The binder, a nanobody, covers a mostly helical surface of an HPF/RaiA family ribosome-associated protein from Pseudomonadota. All structures and binding effects described here are computed, not measured.

Target sequence: MQVQVNTDRQIQGGESLARWVEQETLTRLARFREYLTRVEVFLSDENAGKAGASDKRCRMEARPAGRPPVTVTATADKVADAFIATTDKLVRALETDIGRGKNHKGSDTIRTADGE

Starting binder sequence: EVQLVESGGRLVRTGGSLRLSCAASGRTVSTLSIGWFRQAPGKEREVVAAIFSGNGSTWHADFVKGRFTISRDNAKNTVYLQMNSLKPEDTAVYYCAAIRYFSLGNDYPYWGQGTQVTVSS

Co-folded model of the target and the binder:
């Protein structure tokens, strides 16, 4: 599983933030390492002319082999909080995506579970 | 609860070296991001260097690059700031601070009491 981190120039920390996010992504998504080929993380500062207090954005794209990517986003006041919130959403989305990939049991189970 | 105690600040001559220590308790230091900050009289507090939770990647402010080095000793639960080629403008109270995530801002919730560094001409 490869991790690529992209940061907006307005985000403080530069390479140090990117390295921290890369390592945290590998750690937090370790159980999906055999399912995913790549994860892309996008961090931006949305403070240009906005009203909200939550001006840091994180978007994550997780790419299973031969399957559509799973994309999630979150915003927060601090870049680390946006990243953590997005990662939590991604974990939940990946759990759902894997469960749907096991659809071979679903149709028969639904019909037969009621036939008991 | 994190507690931080700085030590090692003293008077040194221009061009001298000094090592500051930040002893952490309450949590394992590898689970914390630790920043060294300084505040000179009449100036705002500024981040000098940081070491981040997990793998211990580091960051140094441009005004100290090549002169100061942050490091971590997990066995002693302690973070160090090695200061070389000291200048009179490095004179300040130096603080260590801790947070559980990445930060280079002033949002650290845990602070030490500070240690005075004075660099004489």
């Amino acid at each position: 599983m490869q991790v690529q981190v992209n940061t907006d120039r307005q985000i403080q920390g530069g390479e140090s933030l990117a390295r921290w996010v890369e390592q945290e992504t590998l750690t937090r998504l370790a159980r999906f390492r055999e399912y995913l080929t790549r994860v892309e993380v996008f961090l931006s500062d949305e403070n240009a002319g906005k009203a909200g207090a939550s001006d840091k954005r994180c978007r994550m794209e997780a790419r299973p082999a031969g399957r559509p990517p799973v994309t999630v986003t979150a915003t927060a006041d601090k870049v680390a909080d946006a990243f953590i919130a997005t990662t939590d959403k991604l974990v939940r989305a990946l759990e759902t995506d894997i469960g749907r990939g096991k659809n071979h049991k679903g149709s028969d189970t639904i019909r037969t579970a009621d036939g008991e | 609860e994190v507690q931080l105690v700085e030590s090692g600040g003293r008077l040194v001559r221009t061009g001298g070296s000094l090592r500051l220590s930040c002893a952490a308790s309450g949590r394992t230091v590898s689970t914390l991001s630790i920043g060294w900050f300084r505040q000179a009289p009449g100036k705002e507090r500024e981040v000098v260097a940081a070491i981040f939770s997990g793998n211990g990647s580091t960051w140094h402010a441009d005004f100290v690059k090549g002169r100061f080095t942050i490091s971590r000793d997990n066995a002693k639960n302690t973070v160090y700031l090695q200061m070389n080629s000291l200048k009179p403008e490095d004179t300040a109270v130096y603080y260590c601070a801790a947070i559980r995530y990445f930060s280079l801002g002033n949002d650290y919730p845990y602070w030490g009491q500070g240690t005075q560094v004075t660099v004489s001409s």

Residues are numbered sequentially along each chain, not by an antibody scheme. The target offers Ser16, Leu17, Trp20, Gln23 and Ile84 on helices, and Gln12, Gly13 and Lys78 in loops. The binder meets them with its CDR2 and CDR3 loops. Each round makes substitutions in the parent, meaning the best binder so far, and compares the variant with it.

## Round 1: position 57

Problem: Is Ser57 to Ile, in CDR2, predicted to harm or help the complex?

Solution: It helps, and the variant becomes the parent. Serine only grazes target Ser16, whereas isoleucine packs against target Ser16, Arg19 and Trp20, probably burying more nonpolar surface. Binder Asn55 also gains a hydrogen bond to target Gln23.

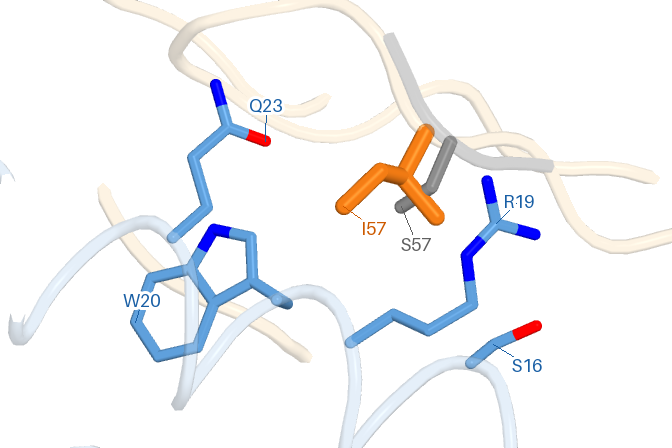
Ser57 to Ile, with the old side chain gray, the new one orange, and target Ser16, Arg19, Trp20 and Gln23 blue. In every panel, a dashed line is a polar contact in that particular model; the text counts only contacts that most of the models share.

## Round 2: position 54

Problem: Is the CDR2 variant Gly54 to Arg predicted to bind worse than the parent?

Solution: Yes, it is worse. Glycine brushes target Gln23, while arginine forms a salt bridge with target Glu24 but approaches the like charge of target Arg28. Binder Asn55 switches hydrogen-bond partners, and binder Ser53 and Tyr101 lose their hold on target Trp20. Repulsion and rearrangement may outweigh the salt bridge.

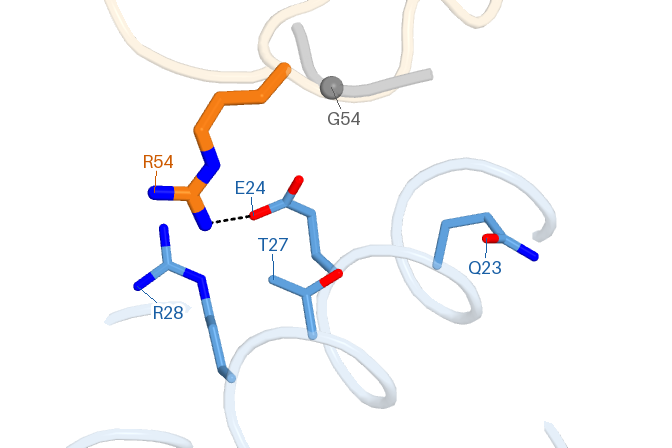
Gly54 to Arg, with target Gln23, Glu24 and Arg28.

## Round 3: position 53

Problem: If you try Ser53 to Lys in CDR2, what do you anticipate for binding?

Solution: A large predicted decline. Serine hydrogen-bonds to target Trp20, and the lysine variant has no reliable placement on the target. A long, charged side chain probably cannot fit there.

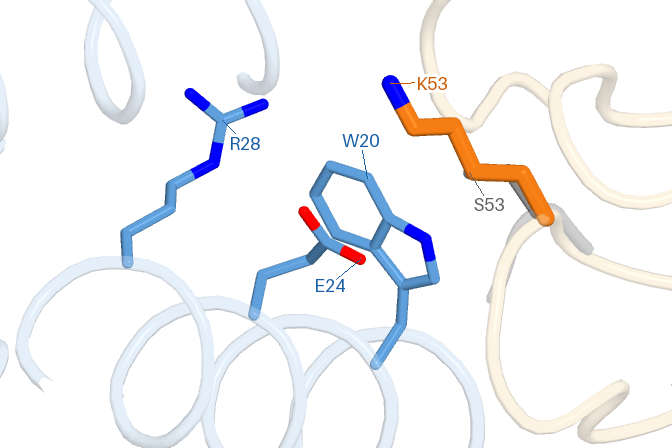
Ser53 to Lys, overlaid on the parent's pose, with target Trp20, Glu24 and Arg28.

## Round 4: position 57

Problem: Is Ile57 to Gln harmful or helpful to the modelled complex?

Solution: Harmful, so Ile57 stays. Glutamine keeps the packing against target Arg19 but not Ser16 or Trp20, suggesting that a polar amide suits this patch less well. Binder Thr58 and Trp59 also lose contacts with target Ser16, as does binder Leu104 with target Gln12.

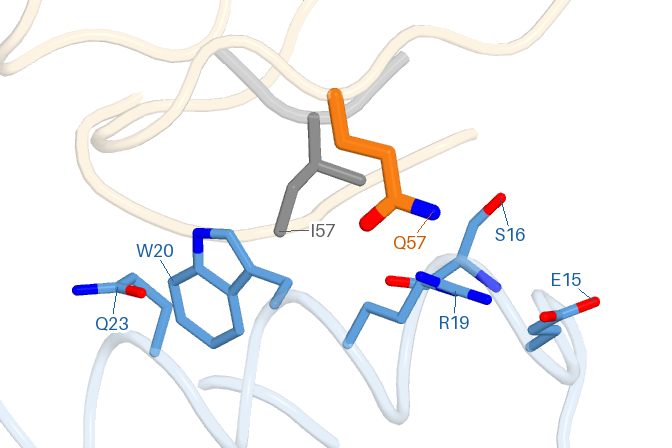
Ile57 to Gln, with target Ser16, Arg19 and Trp20.

## Round 5: positions 54 and 102

Problem: Is a variant with Gly54 to Asn in CDR2 and Phe102 to Tyr in CDR3 predicted to bind worse than the parent?

Solution: Yes, far worse. In the parent, Gly54 skims target Gln23, and Phe102 nestles against target Gly13, Ser16, Leu17 and Trp20. The variant cannot be placed with confidence, and this round alone cannot divide the blame.

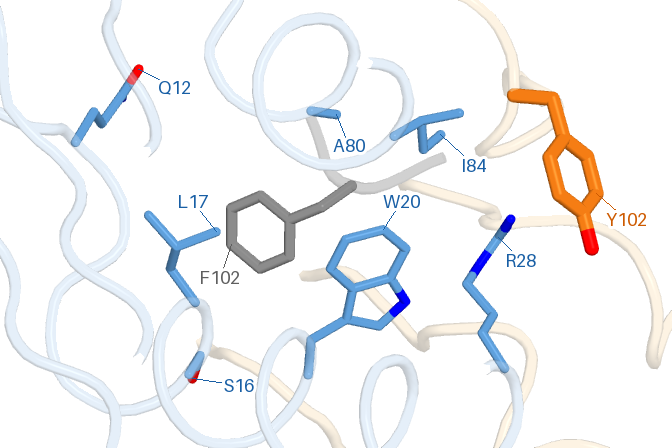
Phe102 to Tyr, overlaid on the parent's pose, with target Ser16, Leu17 and Trp20.

## Round 6: position 102

Problem: What do you anticipate from Phe102 to Tyr alone?

Solution: A large decline in predicted binding. One added hydroxyl is enough to leave the complex without a dependable pose. The ring's site between target Gly13 and Trp20 may be too snug or too nonpolar for it.

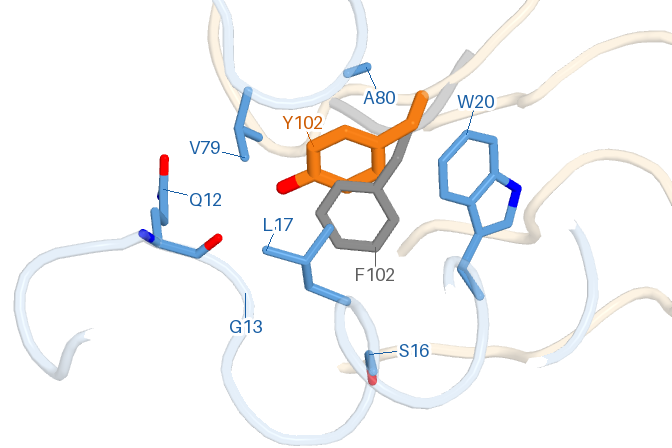
Phe102 to Tyr, overlaid on the parent's pose, with target Gly13, Ser16, Leu17 and Trp20.

## Round 7: position 55

Problem: Is Asn55 to Ser, in CDR2, predicted to harm or help the complex?

Solution: It helps, and Ser55 joins Ile57 in the parent. Serine still rests against target Gln23 but lacks asparagine's hydrogen bond to it. Packing is also lost between binder Ile57 and target Trp20, and between binder Leu104 and target Gln12, so the contacts do not explain the gain.

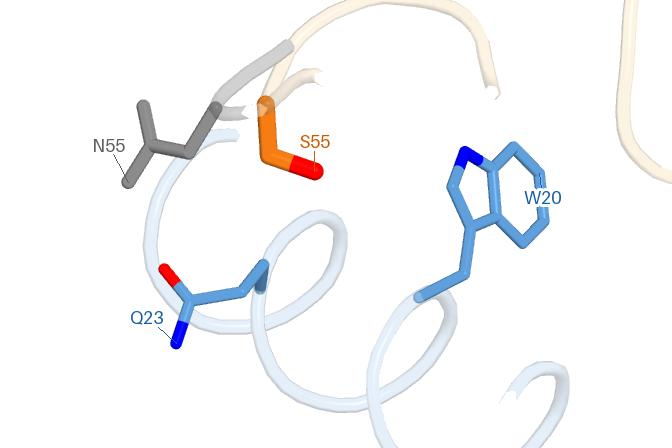
Asn55 to Ser, with target Trp20 and Gln23.

## Round 8: position 99

Problem: Is the CDR3 variant Ile99 to Gly expected to bind worse than the parent?

Solution: Yes, far worse. Isoleucine makes only glancing contact with target Lys78, too little to explain why the variant has no trustworthy pose.

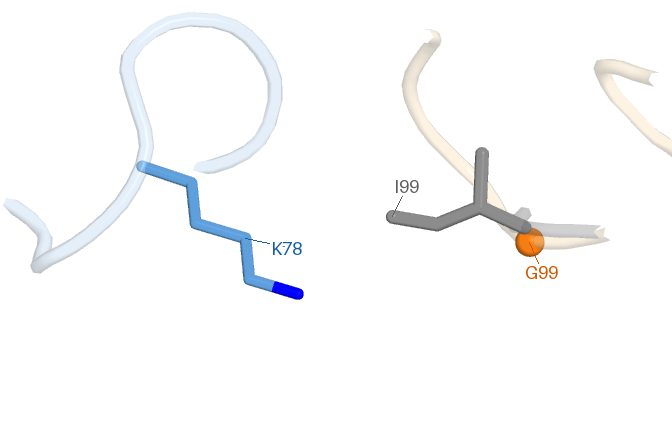
Ile99 to Gly, overlaid on the parent's pose, with target Lys78.

## Round 9: positions 58 and 101

Problem: If you combine Thr58 to His in CDR2 with Tyr101 to Asn in CDR3, what do you expect?

Solution: A steep decline in computed binding. Residue 58 hardly meets target Ser16 in either design. Residue 101 trades packing against target Trp20 and Ile84 for contact with target Ala80 and a hydrogen bond to target Asp81, while binder Phe102 leaves target Gly13. Losing the aromatic ring is a plausible cause, though neither substitution is isolated.

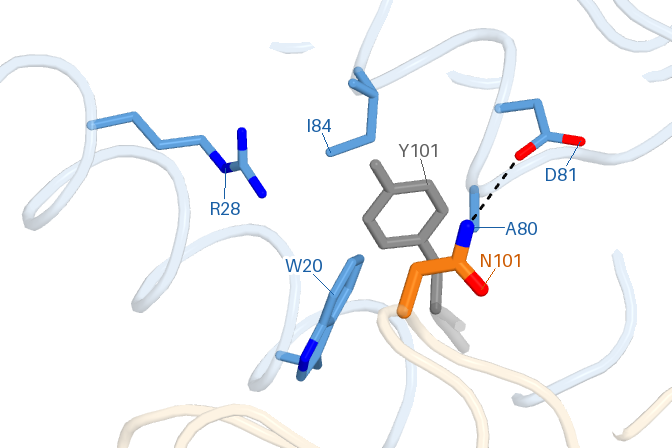
Tyr101 to Asn, with target Trp20, Ala80, Asp81 and Ile84.

## Round 10: position 102

Problem: With Ser55 now in the parent, is Phe102 to Tyr harmful or helpful?

Solution: Very harmful to predicted binding. Tyrosine keeps the packing against target Ser16, Leu17 and Trp20 and adds a hydrogen bond to that serine, but loses target Gly13. Binder Ser53 loses its backbone hydrogen bond to target Trp20, and binder Ser55 leaves target Gln23. Accommodating the hydroxyl seems to unsettle CDR2.

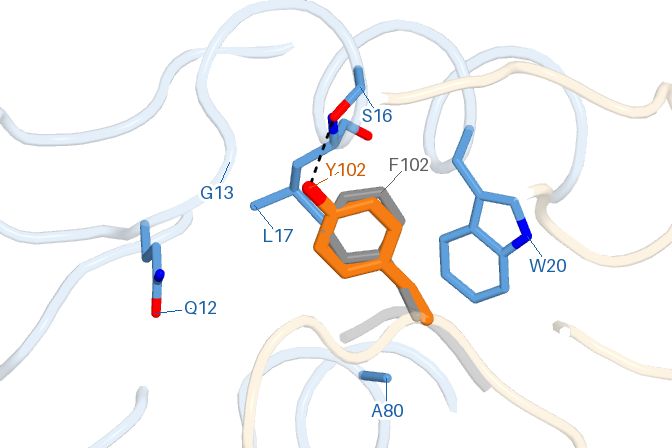
Phe102 to Tyr, with target Gly13, Ser16, Leu17 and Trp20.

## Round 11: positions 55 and 102

Problem: Is a variant with Ser55 to Lys and Phe102 to Tyr predicted to bind worse than the parent?

Solution: Yes, much worse. No credible pose shows whether lysine keeps serine's contact with target Gln23. Tyr102 is already damaging alone, so this says little about Lys55.

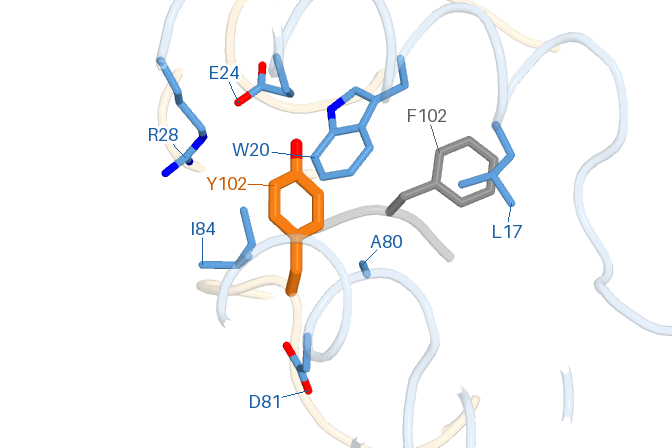
Phe102 to Tyr, overlaid on the parent's pose, with target Leu17, Trp20 and Ala80.

## Round 12: positions 52 and 53

Problem: What do you anticipate from Phe52 to Leu together with Ser53 to Val, both in CDR2?

Solution: A large predicted decline. Both parent residues engage target Trp20, Phe52 by packing and Ser53 through a backbone hydrogen bond, and the variant's placement is uncertain. Removing a ring or adding a branched side chain could each disturb that fit.

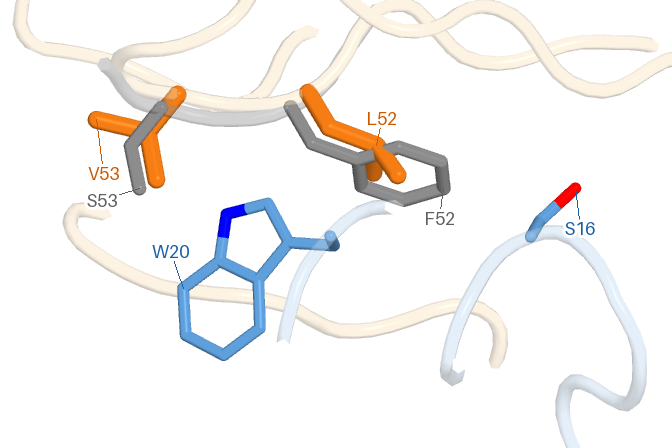
Phe52 to Leu and Ser53 to Val, with target Ser16 and Trp20.

## Round 13: position 102

Problem: Is Phe102 to Leu harmful or helpful to the modelled complex?

Solution: Very harmful, and no reliable pose emerges. Leucine is hydrophobic too, but probably lacks the reach and flat face with which phenylalanine spans target Gly13, Ser16, Leu17 and Trp20.

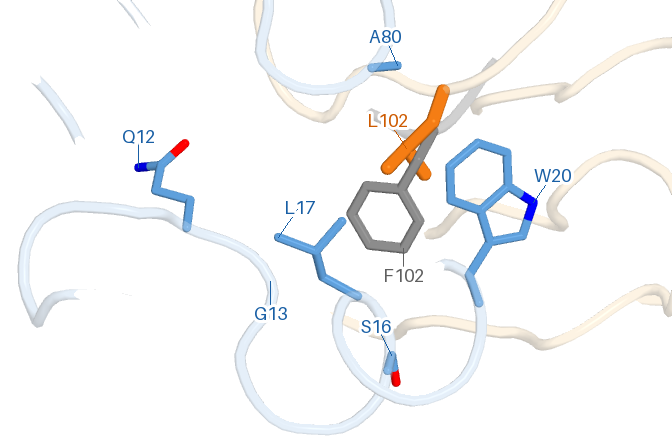
Phe102 to Leu, with target Gly13, Ser16, Leu17 and Trp20.

## Round 14: positions 33 and 99

Problem: Is a variant with Ser33 to Thr in CDR1 and Ile99 to Gly in CDR3 predicted to bind worse than the parent?

Solution: No, it is better, and both substitutions are carried forward. Residue 33 has no lasting target contact before or after, and residue 99 gives up its faint touch on target Lys78. Binder Leu104, however, regains its packing against target Gln12.

Gly99 alone fares badly in this same parent in round 8, so its effect depends on residue 33, perhaps through how the loops settle together. Thr33 is not tested alone.

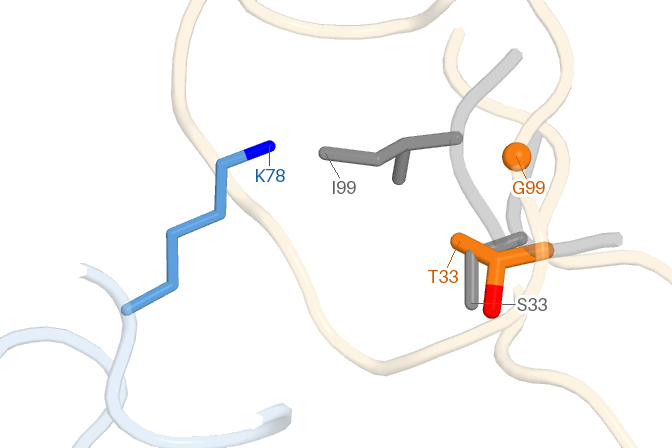
Ser33 to Thr and Ile99 to Gly, with target Lys78.

## Round 15: positions 101 and 104

Problem: If you try Tyr101 to Phe with Leu104 to Asn, both in CDR3, what do you expect?

Solution: A sharp fall in predicted binding, with no convincing pose. In the parent, Tyr101 lies against target Trp20, Ala80 and Ile84, and Leu104 against target Gln12. The missing hydroxyl, the loss of leucine's nonpolar surface, or both could be responsible.

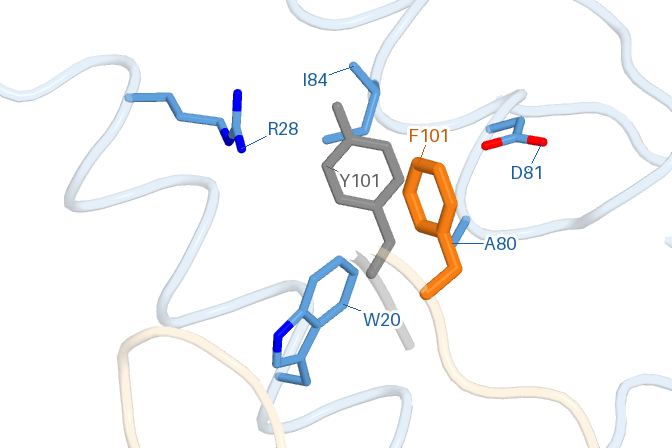
Tyr101 to Phe, overlaid on the parent's pose, with target Trp20, Ala80 and Ile84.

## Round 16: position 102

Problem: Is Phe102 to Val predicted to harm or help the complex?

Solution: It harms it greatly, leaving the binder's position uncertain. Short, branched valine presumably cannot cover the stretch from target Gly13 to Trp20 as the ring does.

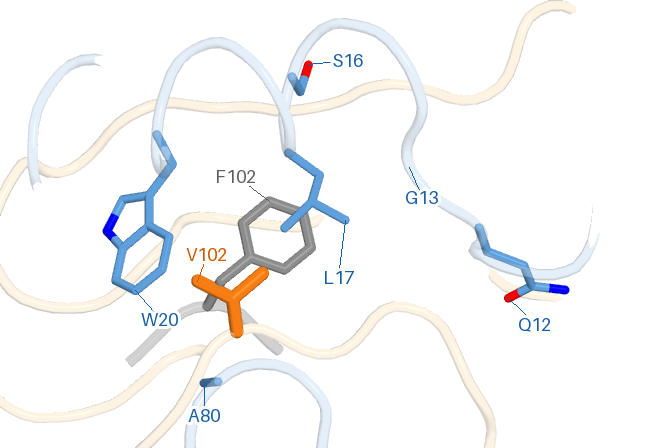
Phe102 to Val, with target Gly13, Ser16, Leu17 and Trp20.

## Round 17: positions 102 and 103

Problem: Is the CDR3 variant with Phe102 to Gly and Ser103 to Pro expected to bind worse than the parent?

Solution: Yes, far worse, and it has no dependable pose. Binder Ser103 makes no consistent target contact, so losing the ring at 102 is the likelier cause, although proline may also distort the loop.

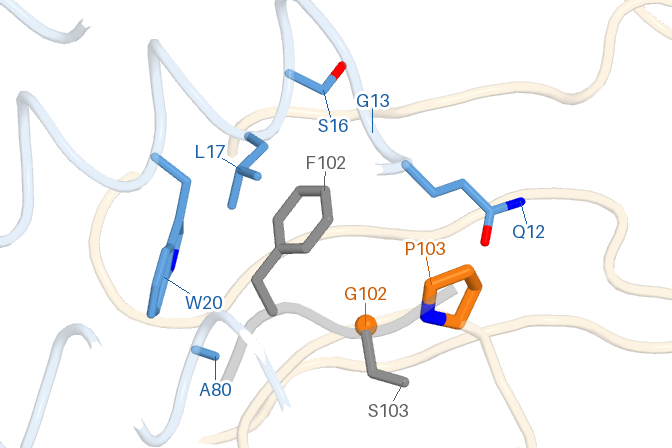
Phe102 to Gly and Ser103 to Pro, overlaid on the parent's pose, with target Gly13, Ser16, Leu17 and Trp20.

## Round 18: positions 102 and 109

Problem: What do you anticipate from Phe102 to Gly with Pro109 to Asp, also in CDR3?

Solution: A large predicted decline, so the parent stands. The variant cannot be reliably placed. Glycine has no side chain to replace the ring's packing, which may be cause enough. Binder Pro109 has no persistent target contact, but could matter for loop shape.

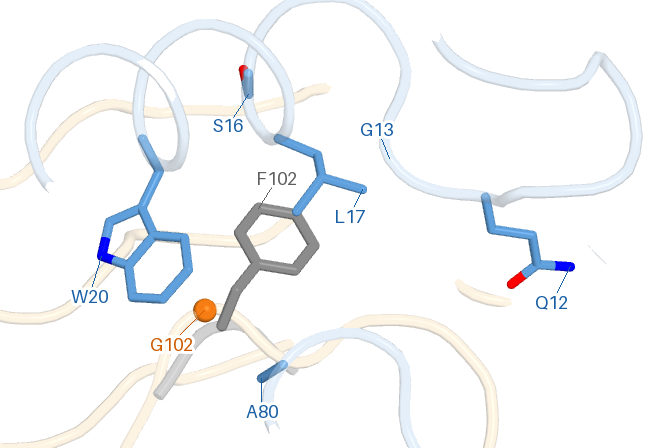
Phe102 to Gly, with target Gly13, Ser16, Leu17 and Trp20.

## The resulting design

The best design overall comes from round 14 and carries Ser33 to Thr, Asn55 to Ser, Ser57 to Ile and Ile99 to Gly. It is predicted to bind far better than the start, with a confidently modelled interface.

Final binder sequence: EVQLVESGGRLVRTGGSLRLSCAASGRTVSTLTIGWFRQAPGKEREVVAAIFSGSGITWHADFVKGRFTISRDNAKNTVYLQMNSLKPEDTAVYYCAAGRYFSLGNDYPYWGQGTQVTVSS

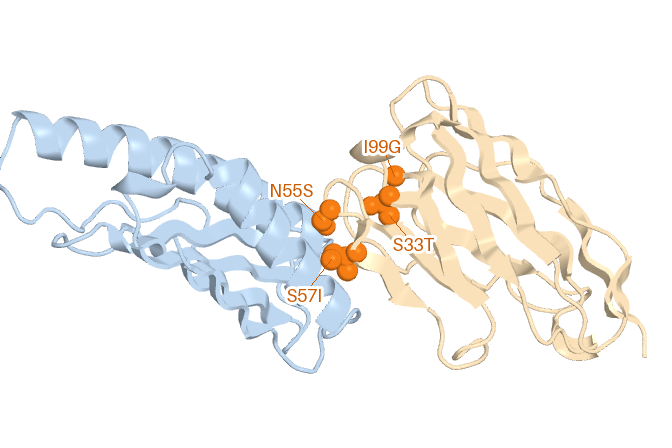
The final complex, with the target pale blue, the binder pale orange, and side chains that differ from the start as orange spheres.

## What this target wants

The predictions favor a binder that surrounds target Trp20 and the neighboring helix surface with aromatic and nonpolar side chains. In CDR3, the clearest preference is phenylalanine at 102, where tyrosine, leucine and valine each fall far short. Binder Tyr101 covers target Trp20, Ala80 and Ile84 and appears worth keeping, though it is only changed in pairs. At the edges, binder Leu104 meets target Gln12, and binder Asp107 forms a salt bridge with target Lys78.

In CDR2, the predictions favor nonpolar Ile57, which in the final complex lies against target Ser16, Arg19 and Trp20, along with small residues at 53 to 55. Binder Phe52 and Ser53 hold target Trp20, while binder Thr58 and Trp59 hold target Ser16. Behind the interface, binder Gly99 is favored only with Thr33.

The predictions argue against long, positive side chains at binder positions 53 and 54, against replacing Phe102, and against giving up packing around target Trp20 to gain a hydrogen bond or salt bridge.